Researcher: The target is a DUF1492 domain-containing protein: MTKSDLEQLTLLNSEISRDLERLQELYALLTGCTSSISGLPHIGLLRGSDRTDKFVSMIDVLEQQIKERVLDSAALYIQIWSYINTIHDPLVRQIIALRYIDGLPWQQVANNIGGGISADHARILLNRYLAANAG

The starting design is an 89-residue minibinder: NFLRERIMKLLKDLLEEIKKAAEKFEEEKEKLKEEKDDEEDEEEGEEEEEAVGQVAKHLRNIARIAEKYIRKIEELEKKKKKKKKKKKK

In silico complex, binder last:
């Protein structure tokens, strides 16, 4: 298990949240509460059947992406929990859970651990552990 | 309109599917508790029980995010109804 593998869960959760946000933004555009969607300025200018076709296509893509990403995130969550259970050092387990399961910023990870550990110390400790155990 | 209804239906269907999946994992956790009481694989059952519970927690978090955006849409509908009543007067 690499640091990149651990970060993938954070990325998937962010992507799911953004996809859901885009569905809400499409709804707001259709109600006339906004004239544009972030990253898609041309859809507000479309009219008639062209607009409808583009909305249907975007909704279909978002639906498929959300379903796929939710499945991927659940599988990765299981993999990360299995990995945590192999770790003998309780401090390292706590750091990974706080950082990659709970999604806390490094300062909040340090605050939760306590004992005067700094954010930099927690990050460095984990990076050293992952490097020593990945080869 | 048809597109707005499709978006709301999609969000509600996703929410329901995720909640059902979470419920299945919560039910599986209870089954593992019952097997543990039968004393067949106490230590392995404890690890598996915890893992299944954590997947359910993860799915419940995703459901909460979906509920957030459903509530935002419901707020938009309330604002639209308020504007319509103002115009009619």
């Amino acid at each position: 298990m690499t640091k990149s593998d651990l970060e993938q869960l954070t990325l998937l959760n962010s992507e799911i949240s953004r996809d859901l946000e885009r569905l809400q933004e499409l709804y707001a555009l259709l109600t006339g509460c906004t004239s544009s969607i972030s990253g898609l300025p041309h859809i507000g200018l479309l009219r008639g059947s062209d607009r409808t076709d583009k909305f249907v296509s975007m909704i279909d893509v978002l639906e498929q992406q959300i379903k796929e990403r939710v499945l991927d995130s659940a599988a990765l969550y299981i993999q990360i929990w299995s990995y945590i259970n192999t770790i003998h050092d309780p401090l390292v387990r706590q750091i990974i859970a706080l950082r990659y399961i709970d999604g806390l910023p490094w300062q909040q990870v340090a605050n939760n651990i306590g004992g005067g550990i700094s954010a930099d110390h927690a990050r460095i400790l984990l990076n050293r552990y992952l490097a020593a155990n990945a080869g | 309109n048809f597109l707005r209804e499709r978006i709301m239906k999609l969000l509600k269907d996703l929410l329901e599917e995720i909640k059902k999946a979470a419920e299945k994992f919560e039910e599986e956790k209870e089954k593992l508790k019952e097997e543990k009481d039968d004393e067949e694989d106490e230590e392995e059952g404890e690890e598996e029980e915890e893992a299944v519970g954590q997947v359910a927690k993860h799915l419940r978090n995703i459901a909460r995010i979906a509920e957030k955006y459903i509530r935002k849409i419901e707020e938009l509908e309330k604002k639209k109804k308020k504007k319509k009543k103002k115009k009619k007067k």

Where do they meet?

Modeller: Two binder helices lie across a largely helical site. The first covers target Leu23, Tyr27, Leu30 and Ile59, beside the acidic Asp60 and Glu63. The second runs from target Trp81 and Tyr77 past Leu20 to Cys33. Every structure and binding effect here is computed rather than measured. Each trial is compared with the baseline, the best design so far.

Researcher: Is binding enhanced by the Q54M, Y69L variant?

Modeller: No, it's predicted to be greatly diminished. Binder Met54 still rests against target Tyr77 and Trp81 but loses glutamine's hydrogen bond to Tyr77. Binder Leu69 keeps the tyrosine's target neighbours, Leu20, Glu21 and Gln24, while binder Ala66 loses touch with Leu20. Either the missing bond or the smaller side chain could be responsible.

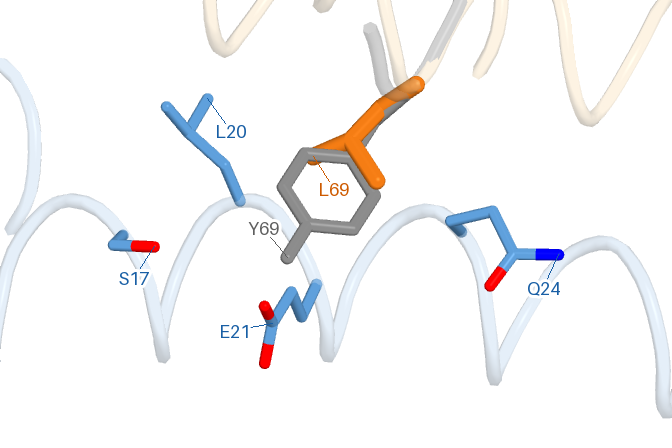
Y69L beside target Leu20, Glu21 and Gln24, with the old side chain gray, the new one orange and target residues blue. These views use one predicted model apiece and draw its polar contacts as dashes; the discussion ignores those that don't recur across predictions.

Researcher: Any binding benefit from R6H with H58Y?

Modeller: None. The pair is a large predicted liability. Binder Arg6 forms salt bridges with target Asp60 and Glu63, and binder His58 hydrogen-bonds to target Ser73. The variant can't be placed reliably. A shorter, mostly neutral histidine would plausibly lose those bridges, but the two changes aren't separated here.

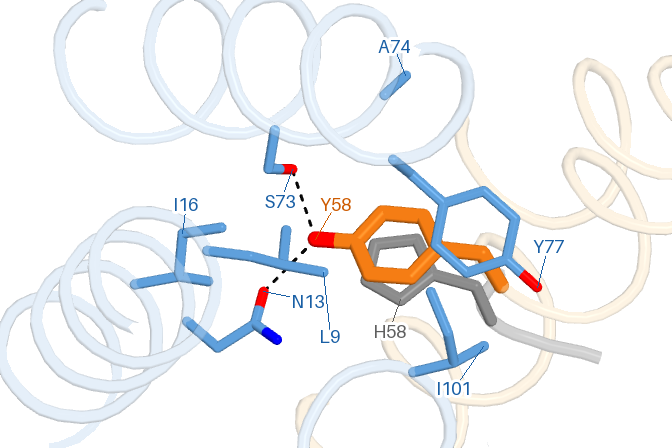
H58Y with target Asn13, Ser73 and Tyr77.

Researcher: Should I expect E47D with L76A to leave binding intact, or change it?

Modeller: Expect a change for the worse. Binder Asp47 settles against target Asn85, which glutamate only grazes. However, binder Ala76 gives up leucine's contacts with target Ala28 and Cys33, and binder Gln54 loses its hydrogen bond. Uncovering that small nonpolar patch may contribute to the cost.

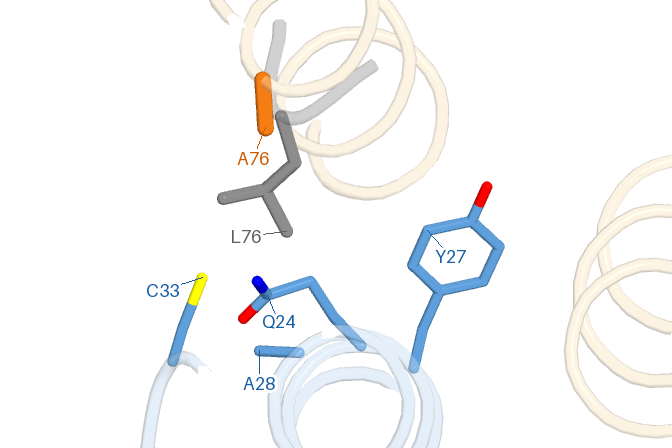
L76A near target Tyr27, Ala28 and Cys33.

Researcher: What happens to binding if we go with R4L and L10K?

Modeller: Predicted binding gets much weaker, with no dependable arrangement of the complex. In the baseline, binder Arg4 lies along target Tyr27, Leu30 and Thr31, and binder Leu10 meets target Leu23 and Glu63. Burying lysine's charge near Leu23 could be costly, as could losing arginine's reach.

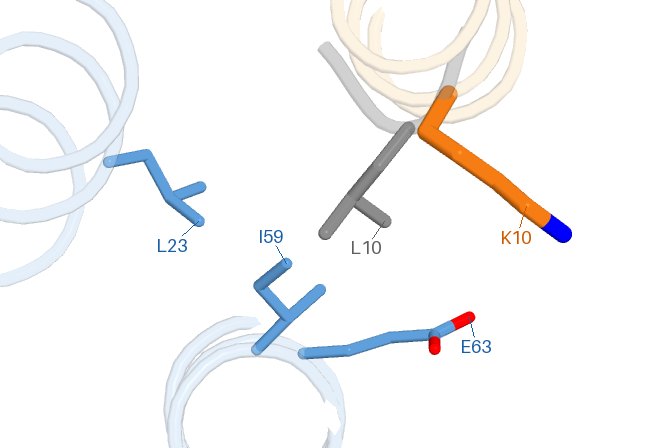
L10K laid onto the baseline's pose, with target Leu23, Ile59 and Glu63.

Researcher: True or false: the R6F, I7V variant binds less tightly than the baseline.

Modeller: True, it's predicted to bind less tightly. Binder Phe6 keeps contact with target Ile59 but cannot form salt bridges. Binder Val7, a carbon smaller than isoleucine, retains target Leu23, Tyr27 and Ile59 but misses Leu26. Lost charge pairing and thinner packing may both matter.

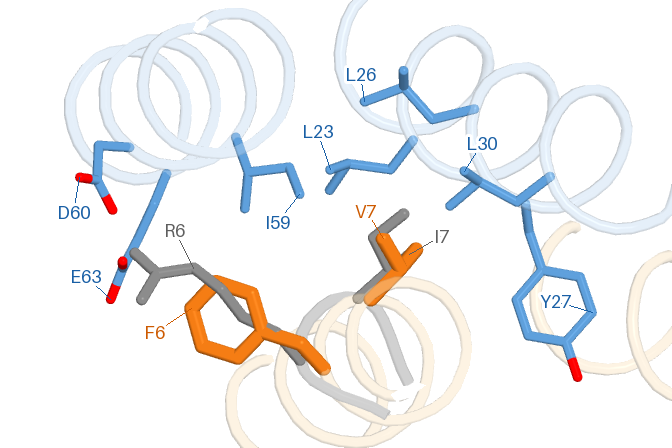
R6F and I7V with target Leu26, Ile59, Asp60 and Glu63.

Researcher: Does I62D with Y69R enhance binding?

Modeller: No, computed binding is sharply diminished. Binder Ile62 normally touches target Ile16 and Val70, while binder Tyr69 covers target Leu20. The new contacts are uncertain, but both changes bring charge to nonpolar surface, which probably offers little compensation for shedding water.

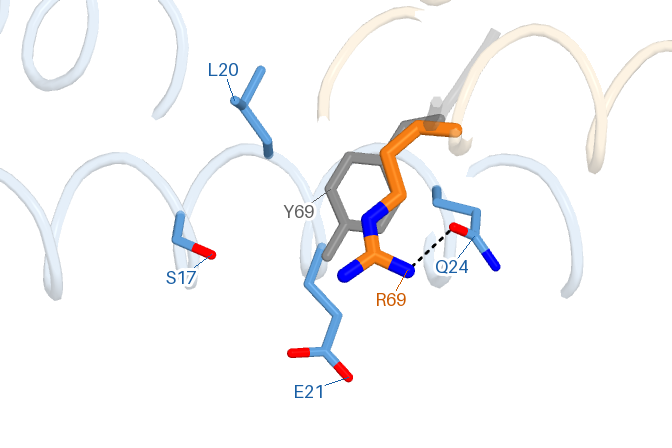
Y69R beside target Leu20, Glu21 and Gln24.

Researcher: Any benefit from R4W with E77I?

Modeller: None. They're a serious liability in the prediction. Binder Arg4 and Glu77 both contact target Tyr27, with Glu77 hydrogen-bonding to it. Isoleucine's side chain cannot make that bond, and tryptophan might crowd the area, though there is no trustworthy structure to confirm it.

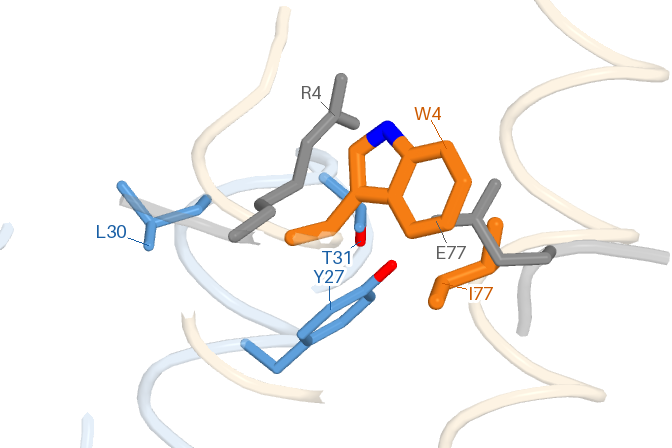
R4W and E77I overlaid on the baseline's pose, with target Tyr27, Leu30 and Thr31.

Researcher: Would L14K with E77F leave binding intact, or change it?

Modeller: Change it, much for the worse, as modelled. Binder Leu14 nestles against target Ile66 and Lys67, so lysine there might meet a like charge. Binder Phe77 again removes the group that bonds to target Tyr27. Both explanations are inferences, since the variant's placement is unresolved.

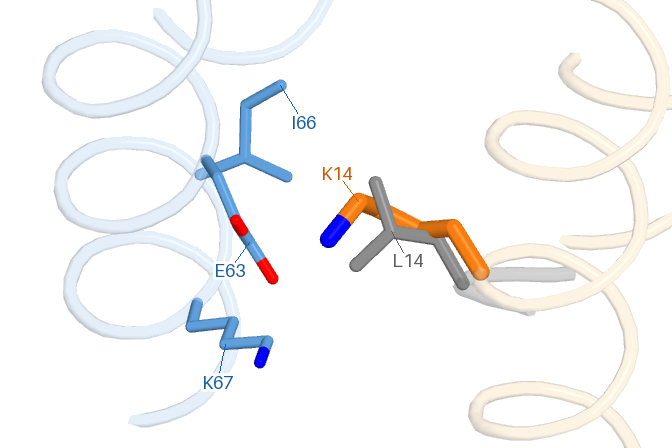
L14K laid onto the baseline's pose, with target Glu63, Ile66 and Lys67.

Researcher: What happens with I7M and H58I?

Modeller: Predicted binding gets far weaker, and the new contacts are unclear. Binder Ile7 fills a hydrophobic patch of target Leu23, Leu26, Tyr27 and Ile59, which flexible methionine may fit poorly. Binder Ile58 has neither a polar group for target Ser73 nor a ring for Tyr77.

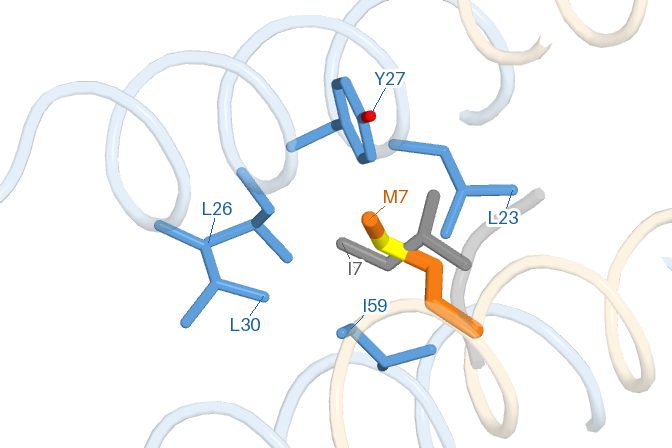
I7M among target Leu23, Leu26, Tyr27 and Ile59.

Researcher: True or false: R6E with E50D binds less tightly than the baseline.

Modeller: True, far less tightly by prediction. No reliable complex emerges, but binder Glu6 would face target Asp60 and Glu63, probably turning attraction into repulsion. Shortening binder Glu50 could also withdraw it from target Trp81.

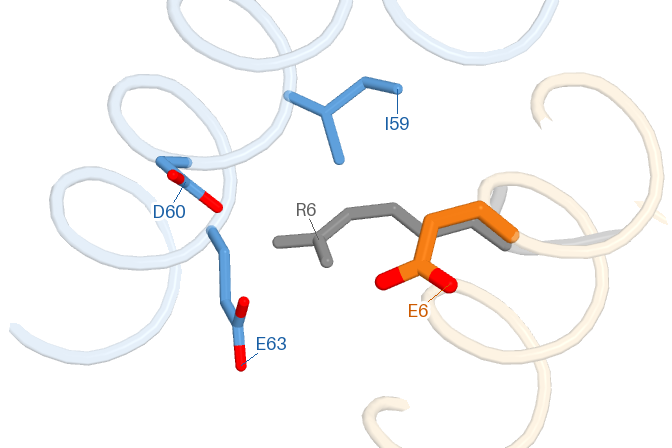
R6E with target Ile59, Asp60 and Glu63.

Researcher: Is binding enhanced by E17W with E47F?

Modeller: Yes, it's predicted to be enhanced, and this becomes the baseline. The two glutamates hardly reach the target. Now binder Trp17 lies against target Lys67, Val70 and Leu71, and binder Phe47 against target Trp81 and Asn85. The rings appear to bury more nonpolar surface, though their shares are unknown. The gain comes despite binder Arg6 losing its bridge to target Glu63, and binder Gln54 its bond to target Tyr77.

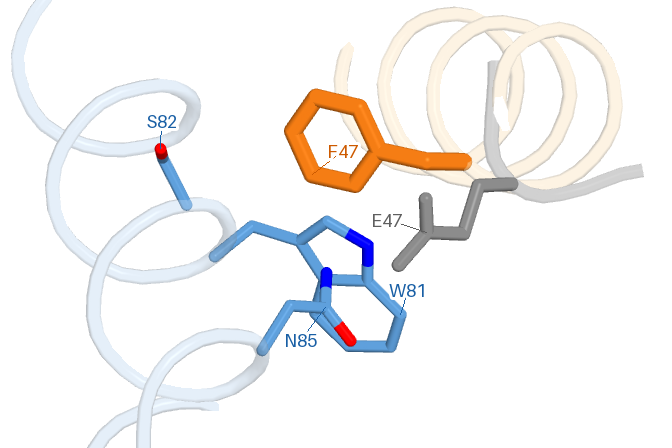
E47F beside target Trp81, Ser82 and Asn85.

Researcher: Any binding benefit from A51L with H58Y?

Modeller: Yes, a predicted benefit, and both are carried forward. Binder Leu51 adds target Ile78 to alanine's contact with Trp81. Binder Tyr58 keeps histidine's contacts with target Ser73 and Tyr77, reaches Leu9 and adds a hydrogen bond to Asn13. Elsewhere, binder Val55 gains target Tyr77, while binder Ile62 loses target Val70. This suggests that R6H drives the earlier loss involving H58Y, although the backgrounds differ.

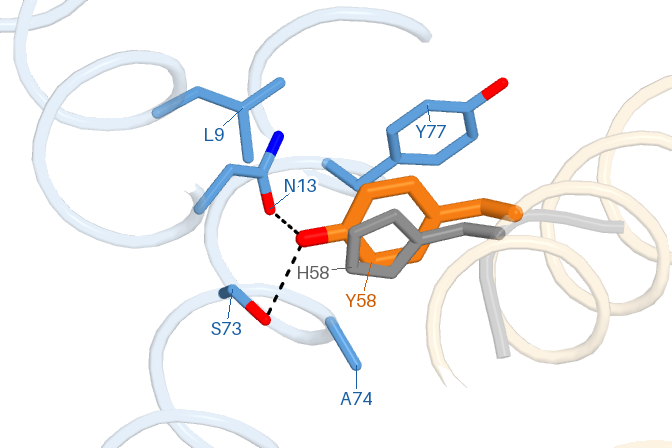
H58Y with target Leu9, Asn13, Ser73 and Tyr77.

Researcher: Should I expect L3T with L11Y to leave binding intact, or change it?

Modeller: Expect it to be much worse. Binder Thr3 keeps target Leu30 and Phe55 but loses Thr52. Binder Tyr11 still touches target Leu23 and adds hydrogen bonds to the backbone of Leu20 and Gln24. Yet binder Ile65 and Ala66 lose target Ser17 and Leu20, respectively, so the bulkier ring may be displacing the second helix.

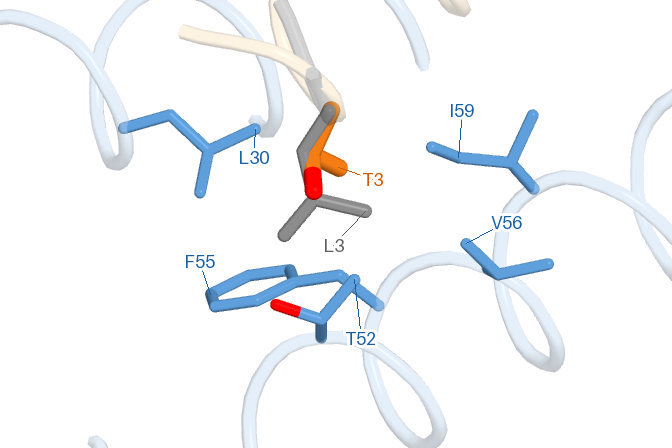
L3T near target Leu30, Thr52 and Phe55.

Researcher: What happens to binding if we go with R6K and L10V?

Modeller: It improves in the prediction, and both join the baseline. Binder Lys6 preserves the salt bridge to target Asp60 and the contact with Ile59, and adds Val56. Binder Val10 keeps target Glu63 but leaves Leu23, while binder Leu14 gains target Glu63. Smaller side chains of the same character may seat better, though the contacts don't fully explain the gain.

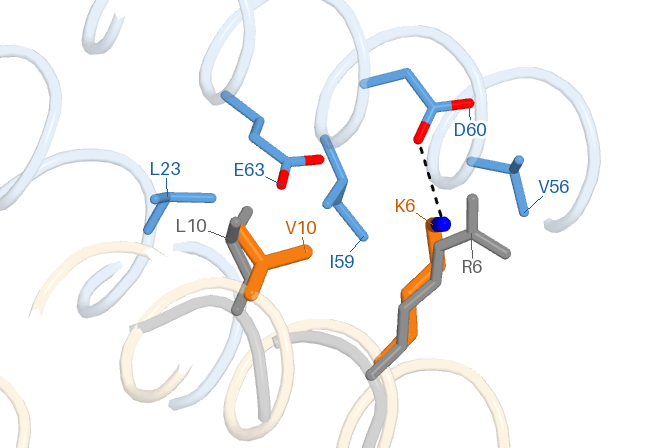
R6K and L10V with target Leu23, Val56, Asp60 and Glu63.

Researcher: True or false: I73V with K80S binds less tightly than the baseline.

Modeller: False; predicted binding is roughly equal, and the baseline stays. Binder Val73 touches target Gln24 and Tyr27, as isoleucine does. Binder Lys80 only brushes target Thr31, so serine probably has little to lose. Target Tyr27 loses binder Glu77, hydrogen bond included, but gains binder Leu76, suggesting that bond is dispensable here.

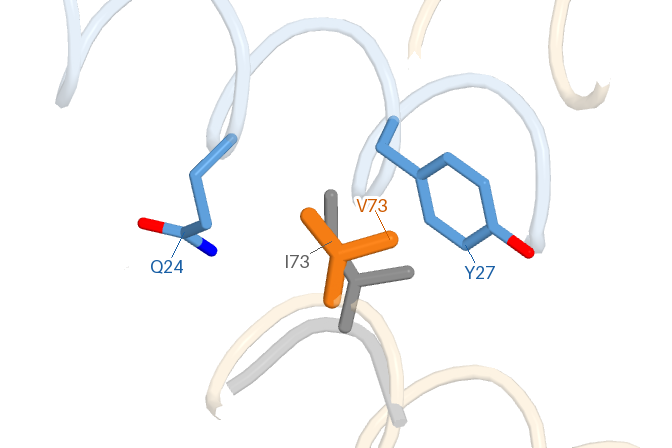
I73V beside target Gln24 and Tyr27.

Researcher: Is binding enhanced by Q54S with I62N?

Modeller: No, it's essentially unaltered as modelled, and neither is kept. Binder Ser54 stays against target Tyr77 and Trp81, with a backbone hydrogen bond to Tyr77. Binder Asn62 largely lets go of target Ile16. New contacts may compensate, including binder Ile18 with target Val70 and binder Phe47, once again, with target Trp81.

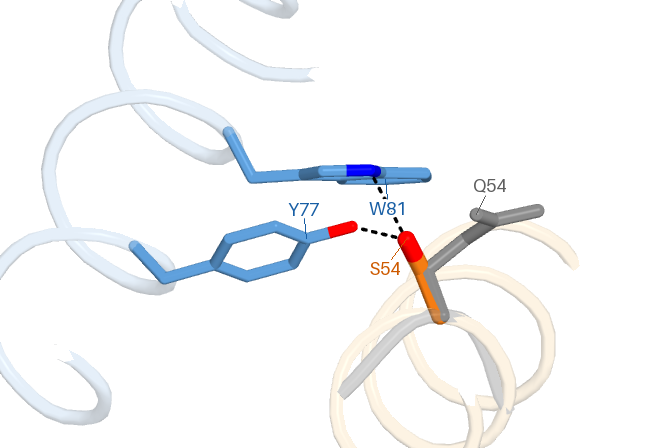
Q54S beside target Tyr77 and Trp81.

Researcher: Which design comes out best overall?

Modeller: The one carrying R6K, L10V, E17W, E47F, A51L and H58Y. It is predicted to bind far better than the start, with a confidently modelled interface: NFLREKIMKVLKDLLEWIKKAAEKFEEEKEKLKEEKDDEEDEEEGEFEEELVGQVAKYLRNIARIAEKYIRKIEELEKKKKKKKKKKKK

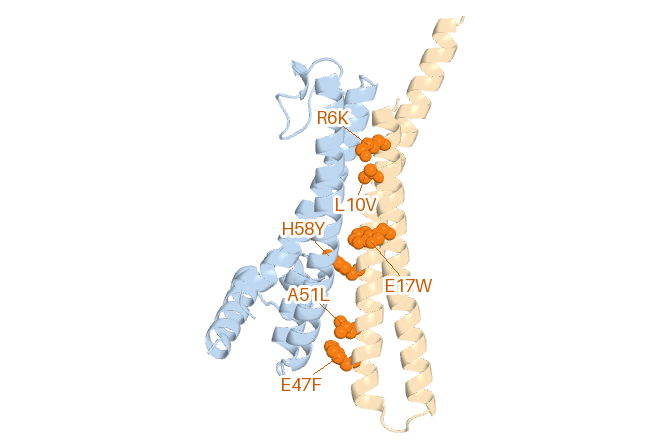
The whole final complex, with the target pale blue, the binder pale orange and side chains that differ from the start as orange spheres.

Researcher: What does this target want from a binder?

Modeller: The predictions favor broad nonpolar coverage with a few matched polar groups. On the binder's first helix, that means aliphatic residues at 3, 7, 10, 11 and 14, Arg4 along target Tyr27, and a positive charge at 6 facing target Asp60. They favor aromatic rings at binder 17 and 47, toward target Val70 and Asn85, and leucine at 51 together with tyrosine at 58, which bonds to target Asn13 and Ser73. Binder Tyr69 and Leu76 complete the coverage from target Leu20 to Cys33. Binder positions 54, 62, 73 and 80 tolerate some smaller or neutral polar replacements.

Because changes come in pairs, individual preferences remain inferences. With that caution, the predictions argue against removing the positive charge at binder 6, putting charges at 10, 14, 62 or 69, shrinking 3, 7 or 76, and crowding 11, even when that adds hydrogen bonds.